# Point mutations in a minibinder against a DUF2958 domain-containing protein

Target, a DUF2958 domain-containing protein from the Rhizobium/Agrobacterium group (possibly a single domain of it): MDKRKRAQRIQLISPESDVPCLQNGRKARLRTEDKQMLLTRELANQLRRNSDNSETAQHDHKPVVKFFTPDANATWLFSELASDGDTLFGLCDLGHGYPELGYASLAEISTLRGRLGLLVERDHHFTADKPLSAYADAARSRSRIVA

Starting design, a 94-residue minibinder: MTEEEARAMLERRFGGPDVVYQPERLADAIERRLAAGEDFSPEEREVLELALEILEALFEIVGPKQRRAAPPETKRRVVEAVIARAAALLREEQ

In silico complex, binder last:
């Protein structure tokens, strides 16, 4: 039996969550529990401190957190969180071979669901070993985040 | 067949957690046992066929490096979502 024909019959639906890294994207309502699931208070404080330092001088921070989609092909490394508590800055890889530095909404990421309806997860084993720019350079050369 | 019944059947028939909650191993086991003509009820067979199709479609989306790196609890959530989707598709056909 032809496995390719079978696979084409199964459609995996990813509702409304297909835009994981947006500049000025639509604001999604985020329940407090969803935000707490991706960030601890300590991680949010670290991201905030990095953002505060960048306001007074340009810094190349190490990423603080890695998020990933268990049922899609997206990965994010974030180093900063704005004072609004929602705007993250970092390296975004949407799985199309073009990882890019940019901004993303924590609320939007917290509501994203992949092809089986699974939420984005934080990689609890991630520890940065180099600045964000070095991750971006490596990702550019590999066409994907290596972390 | 409900999601809970399908999960219980998989756990009972497909061995311990090292097979059921490993997406690639589960897909291989389902494929082999269906091909071998193992005696499954019609509902069991249909859920297994749907689960296999869903797993194979997922493998085309999520690359092998990402799948290997996933933590055990993530792999469990993936399998549970596959089972839930397969059971839901079966219910829609009925």
């Amino acid at each position: 039996m032809d496995k390719r024909k079978r696979a084409q019959r199964i459609q995996l639906i990813s509702p409304e969550s297909d835009v994981p890294c947006l500049q000025n994207g639509r604001k999604a309502r985020l329940r407090t529990e969803d935000k707490q699931m991706l960030l601890t208070r300590e991680l949010a404080n670290q991201l905030r401190r990095n953002s505060d330092n960048s306001e007074t001088a340009q810094h190349d921070h190490k990423p603080v957190v890695k998020f990933f989609t268990p049922d899609a092909n997206a990965t994010w490394l974030f180093s900063e969180l704005a004072s609004d508590g929602d705007t993250l800055f970092g390296l975004c890889d949407l799985g199309h071979g073009y990882p890019e530095l940019g901004y993303a909404s924590l609320a939007e990421i917290s509501t994203l669901r992949g092809r089986l309806g699974l939420l984005v997860e934080r990689d609890h084993h991630f520890t940065a070993d180099k600045p964000l720019s070095a991750y971006a350079d490596a990702a550019r050369s590999r066409s994907r985040i290596v972390a | 067949m409900t999601e809970e019944e399908a999960r219980a059947m998989l756990e009972r028939r497909f061995g311990g957690p090292d097979v059921v909650y490993q997406p690639e191993r589960l897909a291989d086991a389902i494929e082999r046992r269906l091909a071998a003509g193992e005696d499954f009820s019609p509902e069991e067979r249909e859920v297994l066929e749907l689960a296999l199709e869903i797993l194979e479609a997922l493998f085309e989306i999520v690359g092998p490096k990402q799948r290997r790196a996933a933590p055990p609890e993530t792999k469990r959530r993936v399998v549970e979502a596959v089972i839930a989707r397969a059971a839901a598709l079966l219910r829609e056909e009925q």

The site comprised target strand residues F68 and T69, the adjoining loop from P70 to N73, and a second loop region containing R115, L116, L118 and E121. The starting binder met it mainly through helices 4 and 6, with helix 4 also reaching target R6, I10 and L12.

All structures and binding effects described here were computed, and none was measured in an experiment. Each round applied a mutation to the working design, the best one so far, and was compared with it.

## Round 1: L58K

L58K, in helix 4, caused a large decrease in predicted affinity. Binder L58 had rested against target D71 and L116, whereas the lysine variant could not be placed reliably on the target. Although lysine could in principle pair with D71, the result suggested that this position needed a nonpolar side chain beside L116. Leucine was retained.

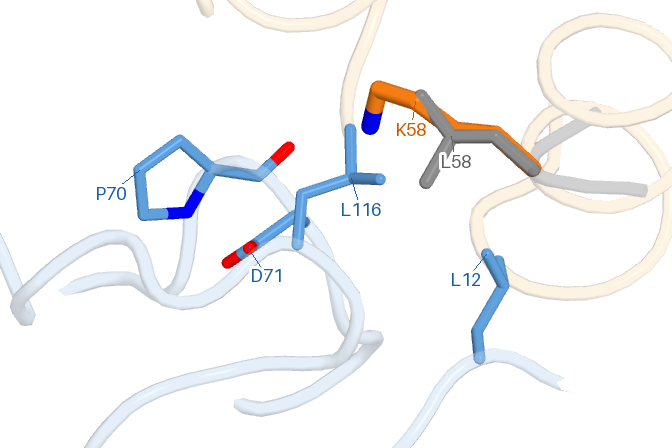
L58K laid onto the earlier pose near target L12, P70, D71 and L116, with the old side chain gray, the new one orange and target residues blue. Here and below, any dashes link polar atoms that lie close in one sampled model; only those that persist from model to model count as bonds in the text.

## Round 2: T74M

Computed binding fell sharply with T74M in helix 6. Binder T74 had fitted against target F68, P70 and E121 and hydrogen-bonded to E121. With methionine, the binding orientation became uncertain. The longer side chain has no hydroxyl, so it may have both crowded the site and forfeited the hydrogen bond. The mutation was dropped.

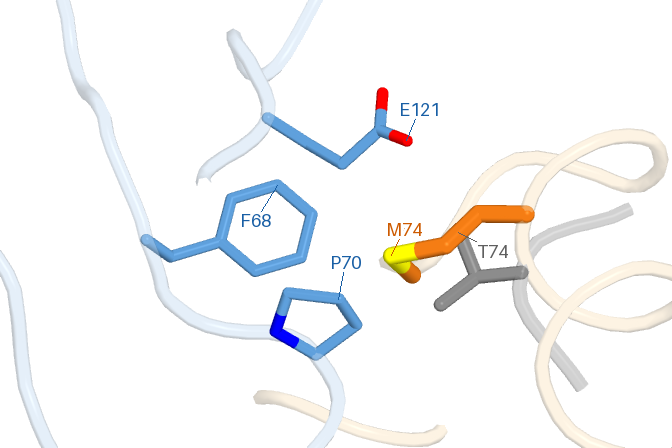
T74M with target F68, P70 and E121.

## Round 3: V62W

V62W, in the loop after helix 4, was predicted to destabilize the complex greatly and was discarded. Valine had nestled against target D71 and A72, but tryptophan only grazed the stretch from P70 to N73. Binder I61 lost its contact with target R115, and binder Q66 its hydrogen bond to the T69 backbone. New contacts from binder I61 and R85 did not compensate. The indole was probably too bulky to settle against this loop.

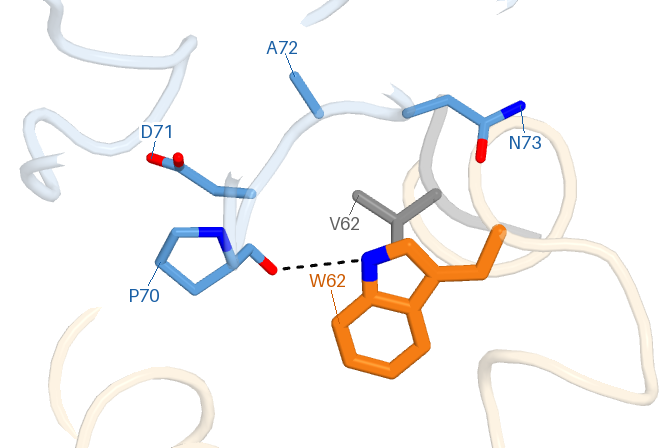
V62W beside target P70, D71, A72 and N73.

## Round 4: A81V

Predicted affinity decreased steeply with A81V in helix 6. Alanine had touched target L116 and L118, while valine kept only L118, although binder K65, P71 and R85 gained contacts. The helix likely lay too close to these leucines to accommodate a larger side chain. Alanine stayed.

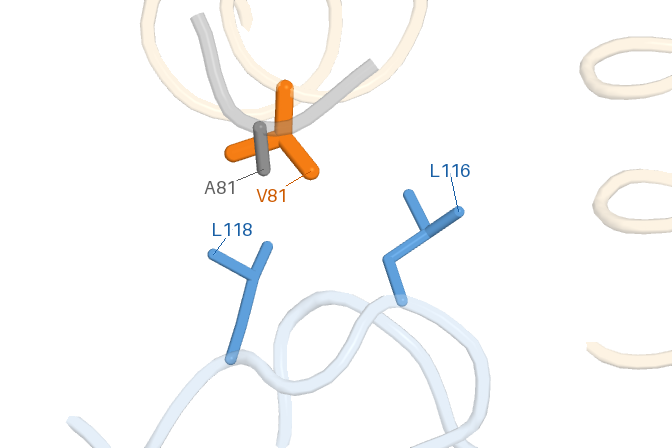
A81V with target L116 and L118.

## Round 5: E31D

E31D, in helix 3, left computed binding essentially unchanged and was not adopted. Neither acidic residue made a lasting contact with the target, and the charge was conserved. Binder E53 lost its packing against target R6 and I10 without evident cost, suggesting that those contacts contributed little.

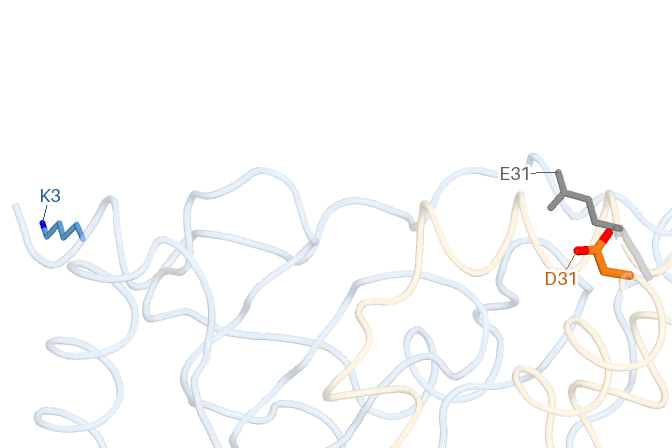
E31D with target K3.

## Round 6: I54L

I54L, in helix 4, was expected neither to help nor to hurt. Isoleucine had contacted target I10, whereas leucine merely brushed target L116, and binder V82 gained a contact with that same leucine. This exchange of nonpolar contacts apparently balanced out, and the starting sequence remained the working design.

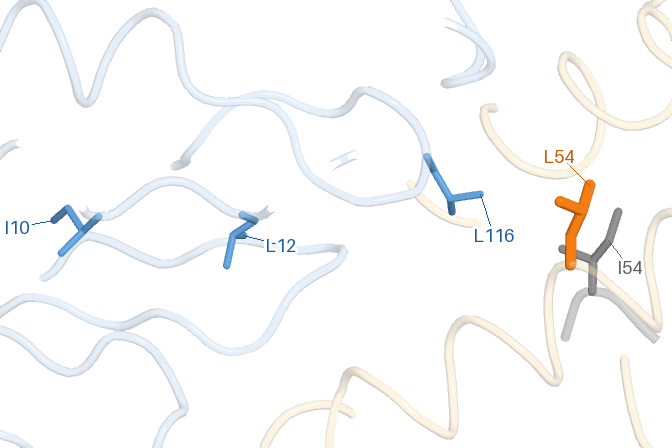
I54L among target I10, L12 and L116.

## Round 7: A70Y

Predicted affinity increased with A70Y, in the loop preceding helix 6. Alanine had made no persistent target contact. Tyrosine lay against target F68 and P70 and hydrogen-bonded to the P70 backbone. Aromatic rings pair well with phenylalanine and proline, and this added interaction presumably outweighed the loss of the bond between binder Q66 and the target T69 backbone. The variant became the working design.

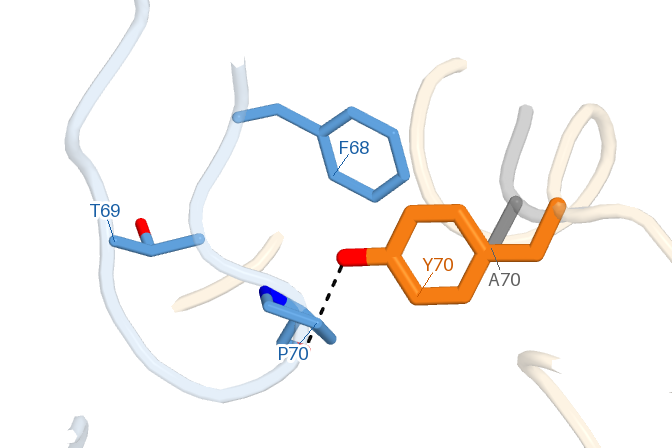
A70Y with target F68, T69 and P70.

## Round 8: A81M

A81M was predicted to destabilize the complex and was not kept. Like alanine, methionine reached target L116 and L118 from helix 6, and binder E46 and E93 gained salt bridges to target R6. These contacts did not explain the decline, but as with valine, limited space was a plausible cause.

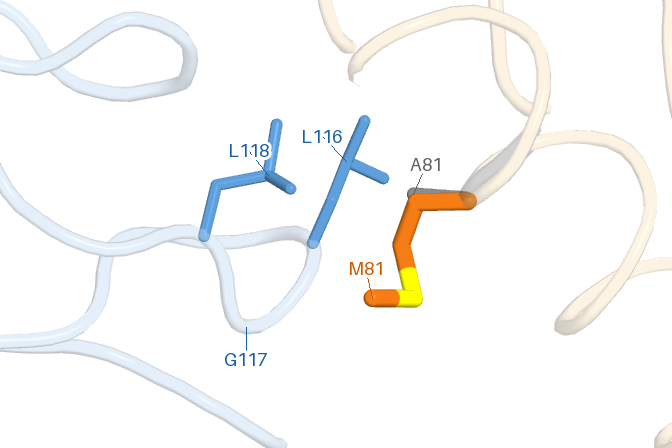
A81M near target L116, G117 and L118, with the old binder laid onto the new pose.

## Round 9: R77E

Computed binding went down with R77E in helix 6. Binder R77 had formed a salt bridge with target E121. Glutamate touched target L118 but put a negative charge beside E121, and binder T74 lost its packing against E121. Repulsion between the carboxylates was the likely penalty, despite a new bond from binder Q66 to the target A72 backbone. Arginine was retained.

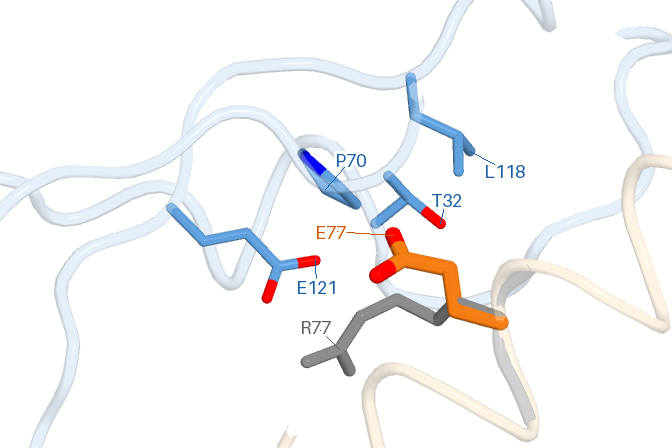
R77E near target P70, L118 and E121, with the old binder laid onto the new pose.

## Round 10: I61W

I61W, in helix 4, made no appreciable difference to predicted affinity. In the working design, isoleucine contacted target A72 and R115. Tryptophan kept R115 and traded A72 for L116, while binder E93 gained a salt bridge to target R6. The position seemed to have room for a large ring without benefiting from it, and the mutation was set aside.

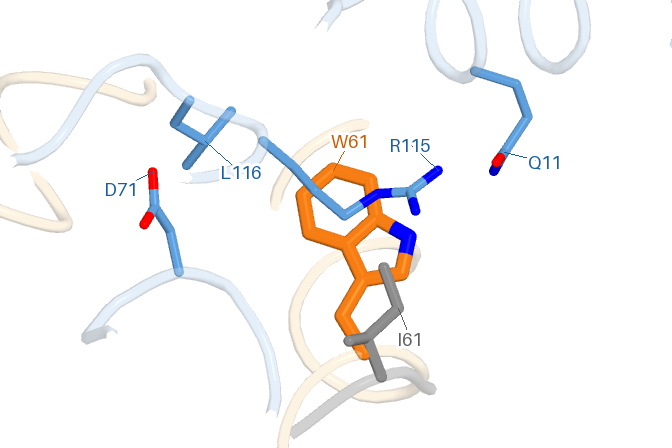
I61W near target D71, R115 and L116, with the old binder laid onto the new pose.

## Round 11: Q66F

Q66F, in helix 5, was expected to hurt binding and was rejected. Glutamine had by then only light contact with target T69 and N73, and phenylalanine only skimmed target P70. Binder K65 gained a hydrogen bond to target T75, while binder R68 came near the similarly charged target R144. That repulsion, or a poorly buried ring, may have contributed, but the contacts gave no firm explanation.

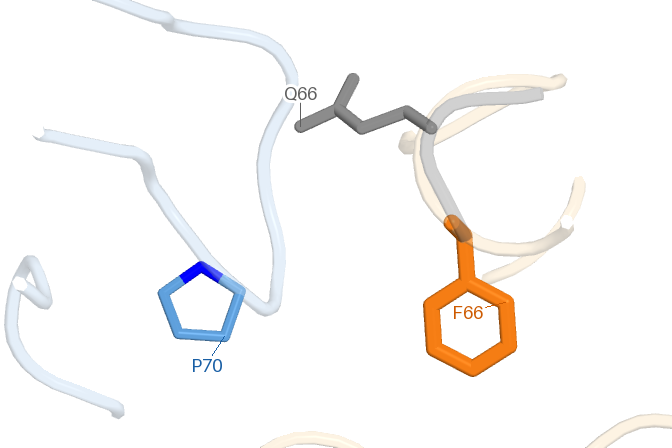
Q66F beside target P70, with the old binder laid onto the new pose.

## Round 12: R77T

Computed binding held steady with R77T, which was not carried forward. Threonine gave up the salt bridge to target E121 and touched target L118, and binder K65, Q66 and P71 picked up contacts. Together with round 9, this suggested that the salt bridge from helix 6 was replaceable, provided that no negative charge faced E121.

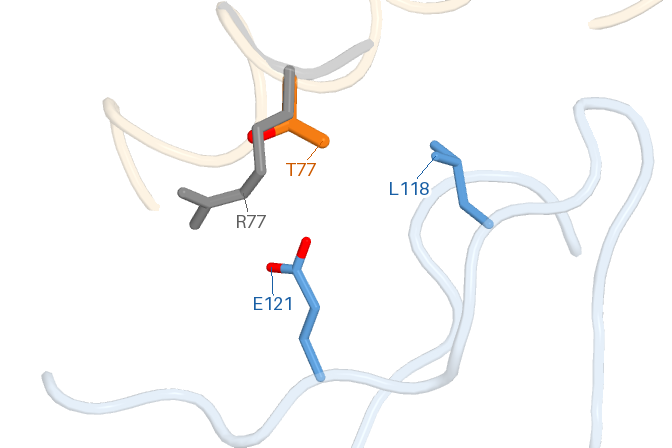
R77T near target L118 and E121, with the old binder laid onto the new pose.

## Round 13: I61L

I61L was predicted to leave the complex about as stable as before. Leucine preserved the contacts with target A72 and R115, although binder V62 lost its contact with target D71. As in round 10, this helix 4 position appeared tolerant of different hydrophobic shapes. Isoleucine was kept.

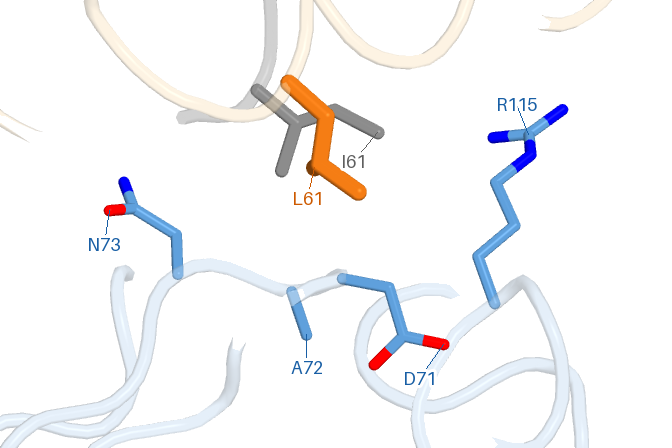
I61L with target D71, A72, N73 and R115.

## Round 14: A81Y

Predicted affinity decreased with A81Y. Tyrosine maintained the contacts of helix 6 with target L116 and L118 and added a hydrogen bond to the L116 backbone, but the binder shifted on the target. Binder I61 left target A72 and formed a backbone hydrogen bond with N73, while binder P71 reached target F68 and H125. The ring probably displaced the helix, consistent with the tight fit inferred from valine and methionine. Alanine again remained.

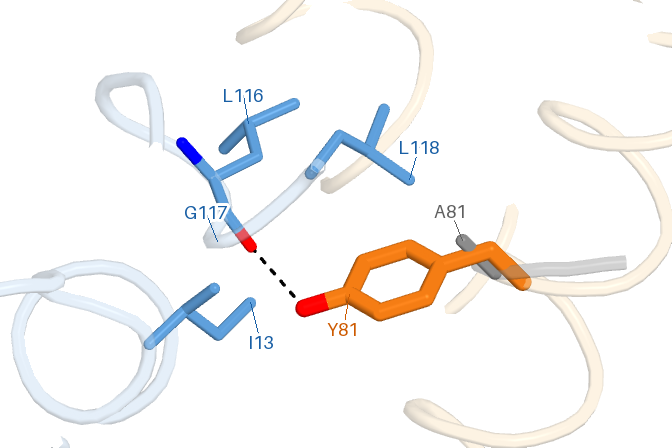
A81Y near target L116, G117 and L118, with the old binder laid onto the new pose.

## Round 15: I54V

Computed binding went up with I54V in helix 4. In the working design, isoleucine had only glancing contact with target L116. Valine settled against it, and binder R85 also gained a contact there. The shorter side chain may have allowed a closer fit than isoleucine or the leucine tested earlier without Y70. The mutation was adopted.

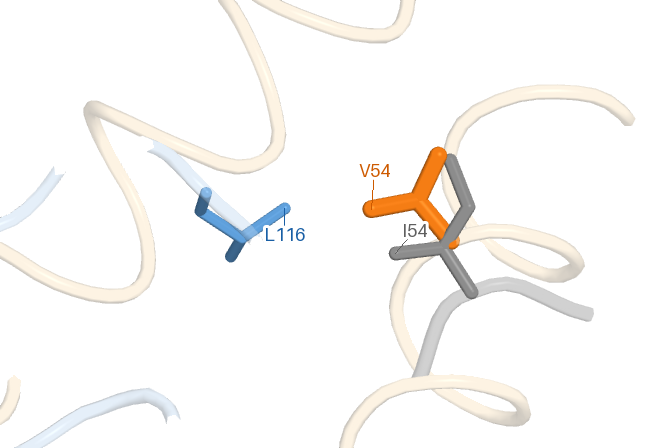
I54V with target L116.

## Final design

The best design overall carried I54V+A70Y: MTEEEARAMLERRFGGPDVVYQPERLADAIERRLAAGEDFSPEEREVLELALEVLEALFEIVGPKQRRAYPPETKRRVVEAVIARAAALLREEQ

Its predicted affinity was far higher than that of the starting design, and its interface was modelled with confidence. Binder V54, L58, A81 and R85 surrounded target L116, while Y70 hydrogen-bonded to the backbone of both target T69 and P70.

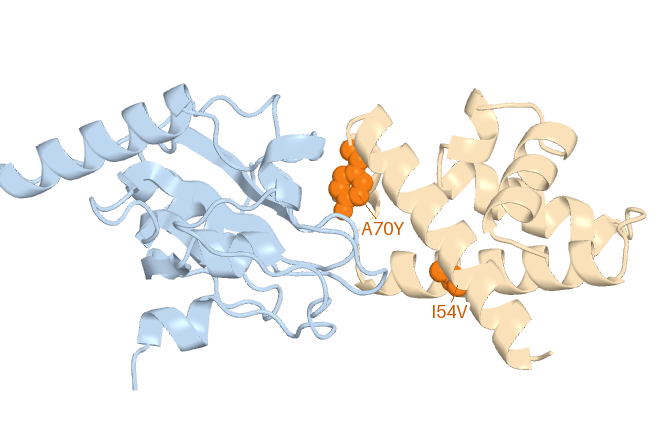
The final complex, with the target pale blue, the binder pale orange and the mutated side chains V54 and Y70 as orange spheres.

## What the predictions favor against this target

The predictions favor close nonpolar contact around target L116 and L118, with valine at binder position 54, leucine at 58 and alanine at 81. At target F68 and P70, they favor tyrosine at binder position 70 and threonine at 74, both of which combine packing with hydrogen bonding. A compact valine at 62 suits target D71 and A72. Position 61 accepts several hydrophobic side chains beside target R115, and position 77 accepts arginine or neutral threonine near target E121.

The substitutions to avoid are lysine at 58, tryptophan at 62, phenylalanine at 66, methionine at 74, a negative charge at 77 and side chains larger than alanine at 81. Added bulk helped computed binding only at position 70, where the original residue had left nearby target surface unused.